# Side-chain replacements in a nanobody against an anti-sigma factor antagonist

The site on this anti-sigma factor antagonist from Eubacteriales posed a problem of mixed chemistry. Its helices displayed small and large nonpolar side chains among arginines, glutamines and acidic residues, so a binder had to cover an uneven hydrophobic surface while leaving the polar groups either paired or exposed to water.

Target sequence: MAVAYTTHNRMLTVALSGDIDHHRVKGLVQDLEREIDEVLPRQLIVDCAGITFMDSSGIAVLLRLWQRMEELAGTIQVTGLPDQPARVLRAAGLQRLIPLT

Starting nanobody (VHH): EVQLVESGGGVVQPGGSLRLSCAASGFTVSKQIMHWVRQAPGKGPEWVSSITDRRGKTLYADSVKGRFTISRDNSKNTLYLQMNSLRPEDTALYYCARTGPLGSSDSDYNFGFDYSSQGTLVTVSS

Backbone model:
């Protein structure tokens, strides 16, 4: 599991790679929220192109990020979803809250 | 002190219904994202449902969509899970959990939640 951050103005891009599962979620969320609180972005882009597997814990991660961006009056979107993670997120209806492009 | 106490589990036949309750103290359930999670014997935890804090929007795992309903009663500070059309594969220990501040060391759960309940067993068998 690896996370990379890129900032441009008030846009924070987070590139996720590897597996997202219940073993890794706590550390992932801690890193993500720390970076968001430091940057205070108006736009958060979660780039999922590198994700190899996602279980249902990915739902909880994205919901937590959505809540944080709502608190900042900013936006969030997910990009680059491989087929397996996309099925997990769309089956849960996450596209109703977060654009999955 | 934050506490989550769940109840309502039991043994039910396939096709039956149960309603789980999760009473919260030390915080207001309508101001947090609240979740139901389950863990079947010998398996890892599985997210079941969430309700958001501001608009009360609900999300469900595909395996329970159309059968389970998450809700809350703000006057009782209580989260609910109505489970209908139960199947043997729904057999699990069910917990409620909240999304809380980053970095809490008291979390019993690794889905990014800071508090979860002890769990109530639901057994669906003929």
């Amino acid at each position: 599991m690896a996370v990379a951050y890129t900032t441009h103005n008030r846009m924070l891009t987070v590139a996720l790679s590897g597996d997202i599962d219940h073993h890794r979620v706590k550390g992932l969320v801690q890193d993500l929220e720390r970076e968001i609180d430091e940057v205070l972005p108006r736009q958060l882009i979660v780039d999922c192109a590198g994700i190899t597997f996602m279980d249902s814990s990915g739902i909880a991660v994205l919901l937590r990020l959505w809540q944080r961006m709502e608190e900042l009056a900013g936006t969030i979107q997910v990009t680059g979803l491989p087929d397996q993670p996309a099925r997990v997120l769309r089956a849960a209806g996450l596209q109703r809250l977060i654009p999955l492009t | 002190e934050v506490q989550l106490v769940e109840s309502g589990g039991g043994v039910v036949q396939p096709g039956g219904s149960l309603r789980l309750s999760c009473a919260a103290s030390g915080f207001t359930v309508s101001k947090q994202i609240m979740h139901w999670v389950r863990q079947a014997p010998g398996k890892g935890p599985e997210w079941v449902s969430s309700i958001t804090d501001r608009r009360g929007k609900t999300l469900y795992a595909d395996s329970v969509k159309g059968r389970f309903t998450i809700s809350r009663d703000n006057s009782k500070n209580t989260l609910y899970l109505q489970m209908n059309s139960l199947r043997p594969e729904d057999t699990a220990l069910y917990y409620c959990a909240r999304t809380g501040p980053l970095g809490s060391s008291d979390s019993d759960y690794n889905f990014g939640f800071d508090y979860s309940s002890q769990g109530t067993l639901v057994t669906v068998s003929s």

All structures and outcomes here were predicted computationally, and none was tested by experiment. Each mutant was made from, and compared with, the best design up to that point, called the reference. Replacements were always in the binder, and numbering is sequential along each chain rather than by an antibody scheme.

## 1. R55S, T58I and G112E

The mutant combining R55S, T58I and G112E ranked worse than the starting design, which remained the reference. It could not be placed confidently on the target. Beforehand, binder R55 had no consistent partner, T58 made a backbone hydrogen bond to target R96, and G112 grazed target V25, V29 and R64. A carboxylate beside two valines may have been costly, but its effect was not isolated.

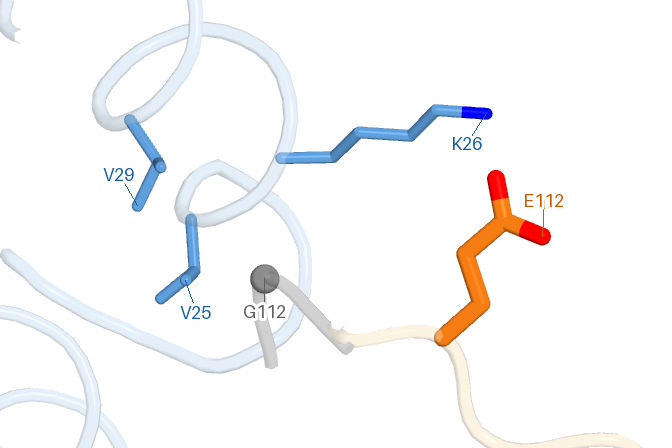
G112E near target V25, K26 and V29, with the mutant laid onto the reference pose (old side chain gray, new one orange, target residues blue). Throughout, dashed lines are the polar contacts of just the one model drawn; the text counts only contacts that most of the models share.

## 2. I33M, K57I and T58E

Together, I33M, K57I and T58E had a large positive predicted effect, and all three were carried forward. Binder I33 had rested against target L63 and Q67, whereas M33 met L63 and W66 and formed a backbone hydrogen bond to Q67. Binder I57 kept the lysine's contact with target L97 and added R96, while E58 preserved the backbone bond to R96.

Elsewhere, binder W47, T52 and F111 gained target L63, L97 and V25, respectively. A flexible methionine beside an indole and a nonpolar isoleucine beside a leucine were both plausible improvements, though the credit belonged to the set.

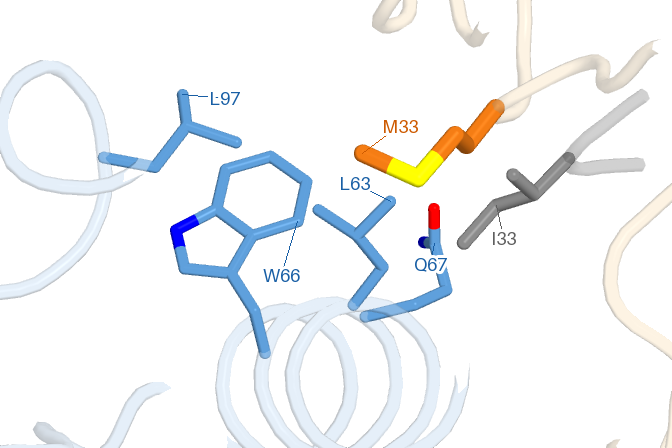
I33M with target L63, W66, Q67 and L97.

## 3. P101W

P101W left the ranking about the same and was not adopted. The binder's proline had only brushed target R64, and the tryptophan lay against target R68. Indole rings often stack well on arginine, yet this added contact brought no clear predicted benefit.

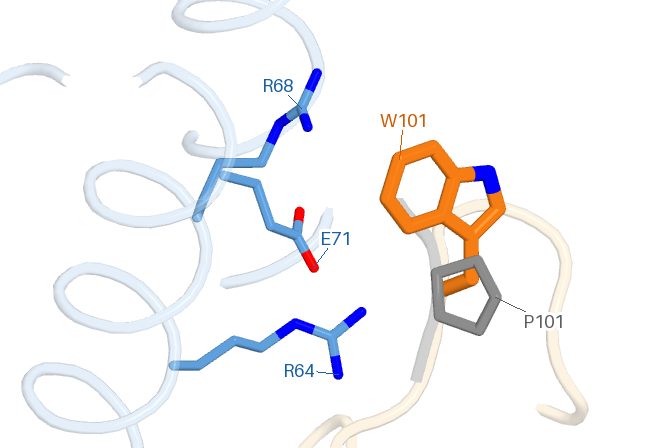
P101W with target R64, R68 and E71.

## 4. L59R, D106Y and Y109D

The combination of L59R, D106Y and Y109D was expected to hurt badly and was dropped. No reliable arrangement of the complex emerged. In the reference, binder L59 sat against target L63, G93 and L97, and D106 skimmed target K26 and Q30. Binder Y109 covered target K26, V29 and Q30 and hydrogen-bonded to E33. An arginine among leucines or an aspartate near a glutamate could each have been unfavorable, but the mutant did not separate these causes.

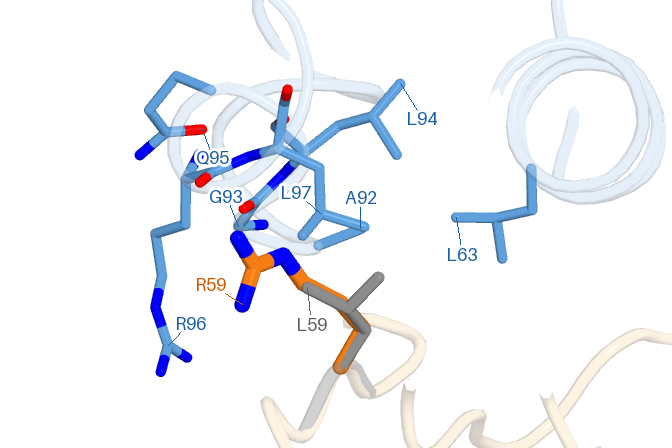
L59R laid onto the reference pose, with target L63 and the stretch from A92 to L97.

## 5. M33R, R55S and P101Q

With M33R, R55S and P101Q, the design ranked far worse, so the reference stood. Its position on the target was too uncertain to read contacts from. Of the binder residues replaced, only M33 had been well engaged, with target L63, W66 and Q67; R55 lacked a steady partner and P101 scarcely reached target R64. Charge introduced beside the target's leucine and tryptophan was therefore the likeliest cause, though unproven.

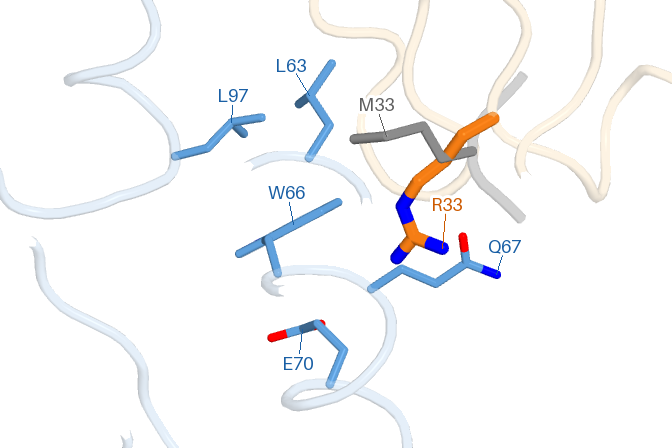
M33R with target L63, W66, Q67, E70 and L97.

## 6. T52W

The predicted effect of T52W was negative, and threonine stayed. Binder T52 had touched both target W66 and L97, but the tryptophan reached only W66. Binder L59 also lost target L97, and F111 lost target V25. The large ring probably did not fit the space the threonine occupied and nudged other parts of the interface apart.

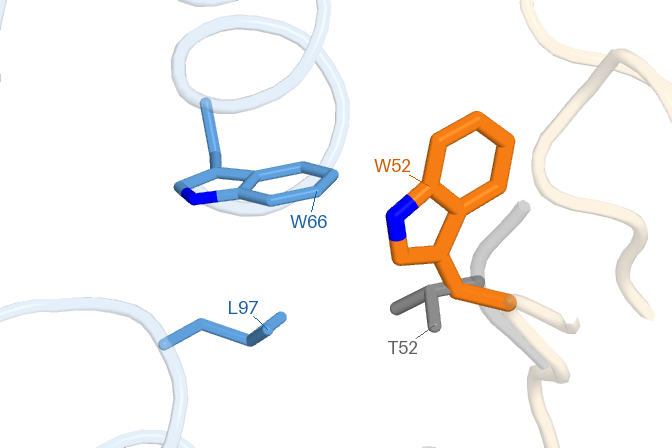
T52W beside target W66 and L97.

## 7. R55K, I57F and F111Q

A mutant carrying R55K, I57F and F111Q ranked far worse and was set aside. Binder F111 had packed against target V25, S57 and A60, and glutamine held none of them. F57 kept the isoleucine's partners, target R96 and L97, and position 55 remained unengaged.

Binder G56 gained a backbone hydrogen bond to target R96, but W47 lost its own to target S56, and L59 parted from target L97. Removing the ring at 111 probably sacrificed useful hydrophobic burial, although I57F could also have contributed.

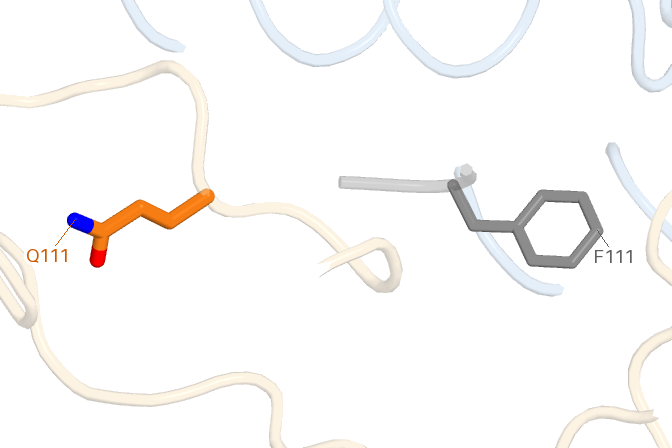
F111Q, with the reference binder laid onto the mutant's pose.

## 8. G112V

G112V was expected to help, and this mutant became the reference. The binder's glycine had offered just a backbone hydrogen bond to target R64. Valine retained that bond and nestled among target V25, V29, A60, V61 and R64. Its short, branched side chain apparently filled a largely nonpolar hollow without pulling the backbone out of place.

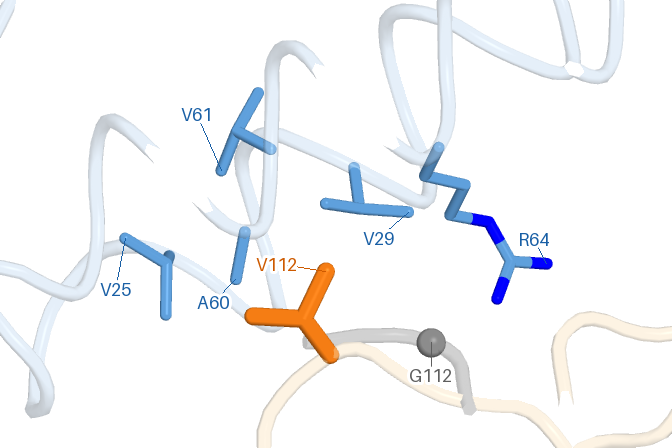
G112V with target V25, V29, A60, V61 and R64.

## 9. I57F

On its own, I57F had a strongly negative predicted effect and was not kept. Both side chains lay against target L97, so the local contact did not explain the result. The losses were elsewhere: binder W47 gave up its backbone hydrogen bond to target S56, and F111 left target V25 and S57. The same bond had vanished in mutant 7, suggesting that a ring at 57 altered how the whole nanobody sat.

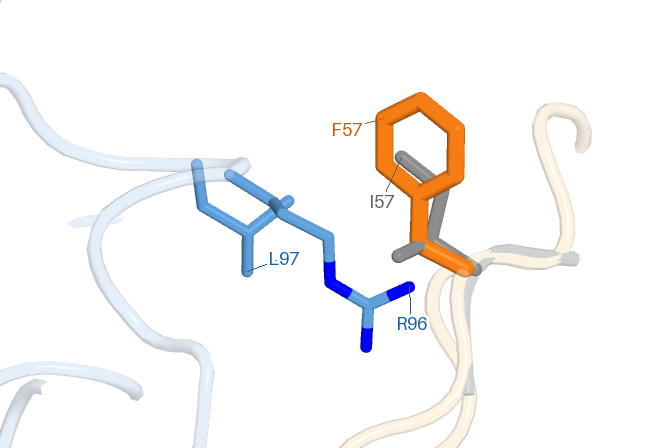
I57F beside target R96 and L97.

## 10. M33L, R55G and Y109L

Making M33L, R55G and Y109L together gave a design that ranked worse, leaving the reference unchanged. Binder L33 touched target L63, W66 and Q67 but lacked the methionine's backbone hydrogen bond to Q67. In the current reference, binder R55 leaned on target W66 and formed a salt bridge with E70, while Y109 packed against and hydrogen-bonded to target R64. Neither G55 nor L109 held a steady contact.

Binder F111 also lost target S57, and V112 lost its packing against target R64. These overlapping losses prevented blame from falling on one replacement.

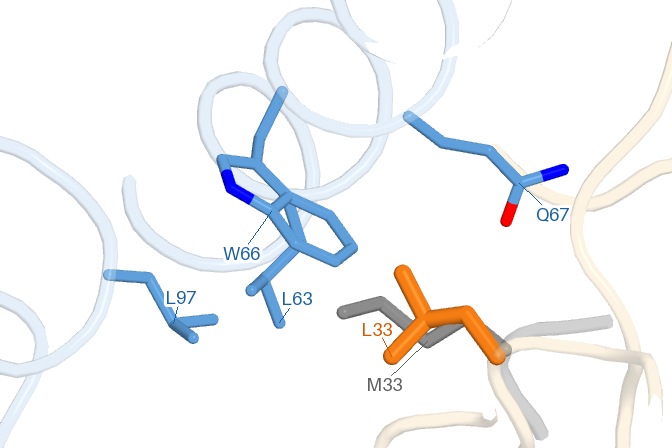
M33L with target L63, W66, Q67 and L97.

## 11. V112M

V112M was expected to hurt considerably, so valine was retained. Methionine still reached target V29, A60 and V61, but lost V25 and both the packing and the backbone hydrogen bond with R64. Hydrophobicity alone seemed insufficient here, perhaps because the longer side chain held the binder's loop too far out.

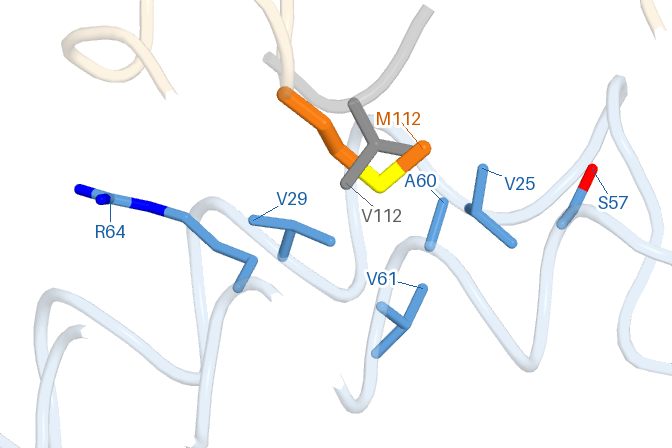
V112M with target V25, V29, S57, A60, V61 and R64.

## 12. S50G

The S50G mutant ranked far worse and was discarded. Binder S50 had made only glancing contact with target L63, and its loss hardly accounted for so large an effect. However, binder F111, V112 and F113 also lost target V25, V61 and A60, respectively. The serine may have supported the nanobody's binding face in a way that flexible glycine could not.

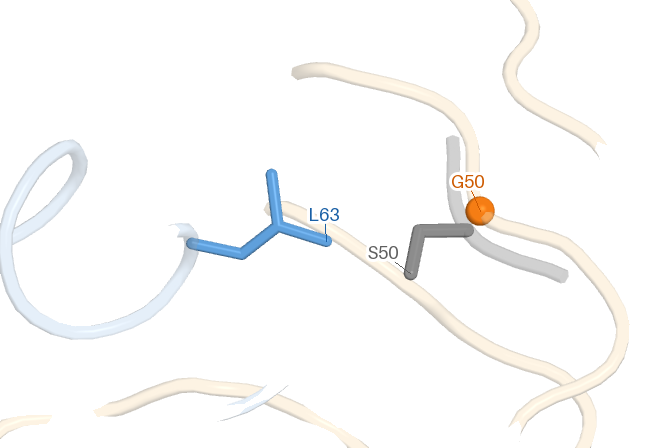
S50G near target L63.

## 13. M33F

For M33F, the predicted effect was large and negative, and methionine stayed. Phenylalanine contacted target L63, W66 and Q67, but position 33 lost its backbone hydrogen bond to Q67 as binder T99 gained one. Binder T52 came away from target W66, and V112 stopped packing against target V61 and R64. The rigid ring presumably adapted less well than methionine, disturbing contacts beyond its own.

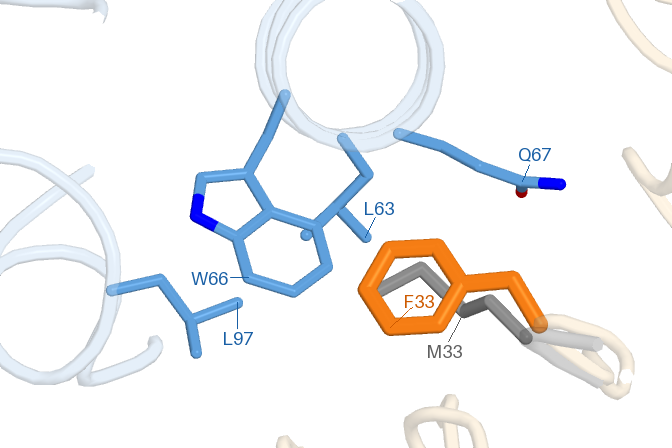
M33F with target L63, W66, Q67 and L97.

## 14. P101H, V112Q and F113V

P101H, V112Q and F113V were jointly expected to hurt severely, and none was carried forward. Binder Q112 kept none of the valine's contacts, V113 lost the phenylalanine's hold on target A60, and neighboring F111 lost target V25 and S57. Binder H101 merely grazed target R64, where proline had made no steady contact. A polar amide at 112 and a smaller side chain at 113 may together have released this hydrophobic stretch.

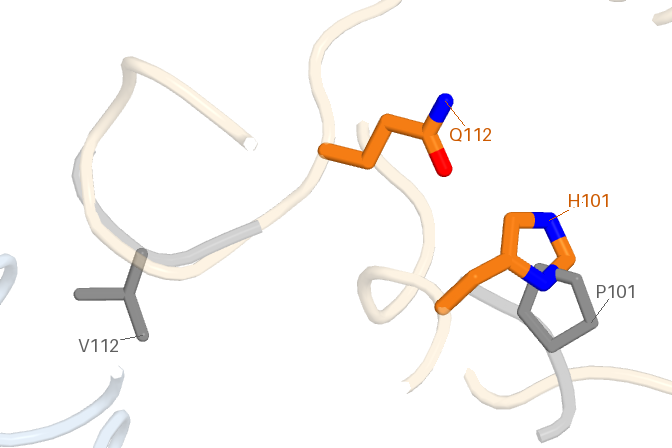
V112Q and P101H, with the reference binder laid onto the mutant's pose.

## 15. Y109T

Y109T ranked better and entered the reference. Threonine gave up the tyrosine's packing and hydrogen bond with target R64 and only brushed target K26. Binder T99 also lost target Q67. In exchange, binder H35 met target L63, G100 formed a backbone hydrogen bond to target R68, and L102 reached target D37. The benefit therefore seemed indirect, with threonine letting the long CDR3 loop settle differently. Aspartate and leucine had appeared here only alongside other replacements, so no general preference for smaller residues was established.

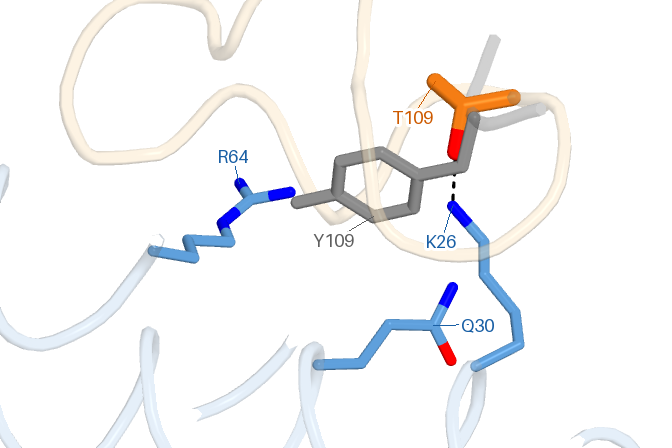
Y109T with target K26, Q30 and R64.

## 16. P101W

In this new background, P101W had a negative predicted effect, and proline remained. Binder P101 had lightly touched target R68, whereas tryptophan found no stable partner. Binder T99 regained target Q67, but G100 lost its bond to target R68, and L102 lost target D37 and R68. A replacement that had been neutral in mutant 3 thus appeared to undo much of the loop arrangement that came with Y109T.

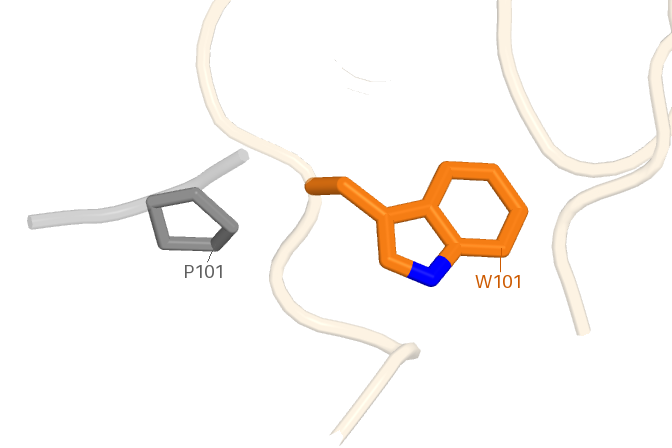
P101W, with the reference binder laid onto the mutant's pose.

## The best design and what the predictions favored

Mutant 15 was the best overall. Carrying I33M, K57I, T58E, Y109T and G112V, it ranked far better than the start, and its interface was predicted with confidence.

Final sequence: EVQLVESGGGVVQPGGSLRLSCAASGFTVSKQMMHWVRQAPGKGPEWVSSITDRRGIELYADSVKGRFTISRDNSKNTLYLQMNSLRPEDTALYYCARTGPLGSSDSDTNFVFDYSSQGTLVTVSS

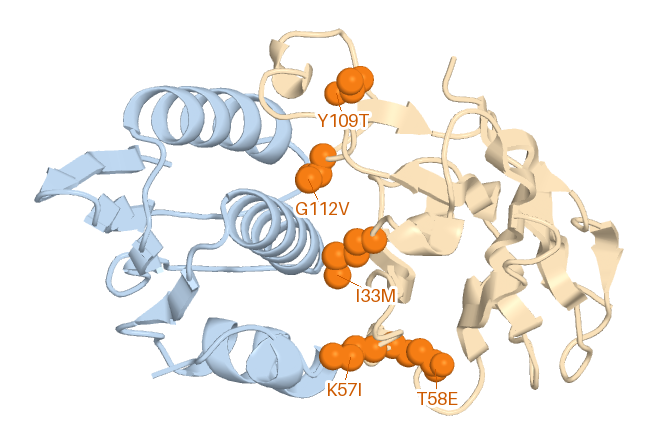
The whole final complex, with the target pale blue, the binder pale orange and side chains that differ from the start as orange spheres.

The predictions favored closely fitted nonpolar side chains on two target patches. Around target L63, W66 and L97, these were a flexible methionine at binder position 33 and aliphatic residues at 57 and 59, supported by W47 and the small polar S50 and T52. Around target V25, V29, A60 and V61, they were a compact valine at binder position 112 between the aromatic F111 and F113.

Polar contacts completed the modelled interface. Binder R55 and D114 formed salt bridges with target E70 and R64, and binder W47, E58, G100 and V112 made backbone hydrogen bonds to target S56, R96, R68 and R64, respectively. In the binder's long loop, threonine at 109 was favored together with proline at 101.

The predictions argued against the aromatic replacements tried at binder positions 33, 52 and 57, methionine at 112 and glycine at 50. With less certainty, because the evidence came from combined replacements, they also disfavored charged or polar side chains at 33, 59, 111 and 112. Overall, they favored side chains that fitted the available space while leaving the rest of the interface seated.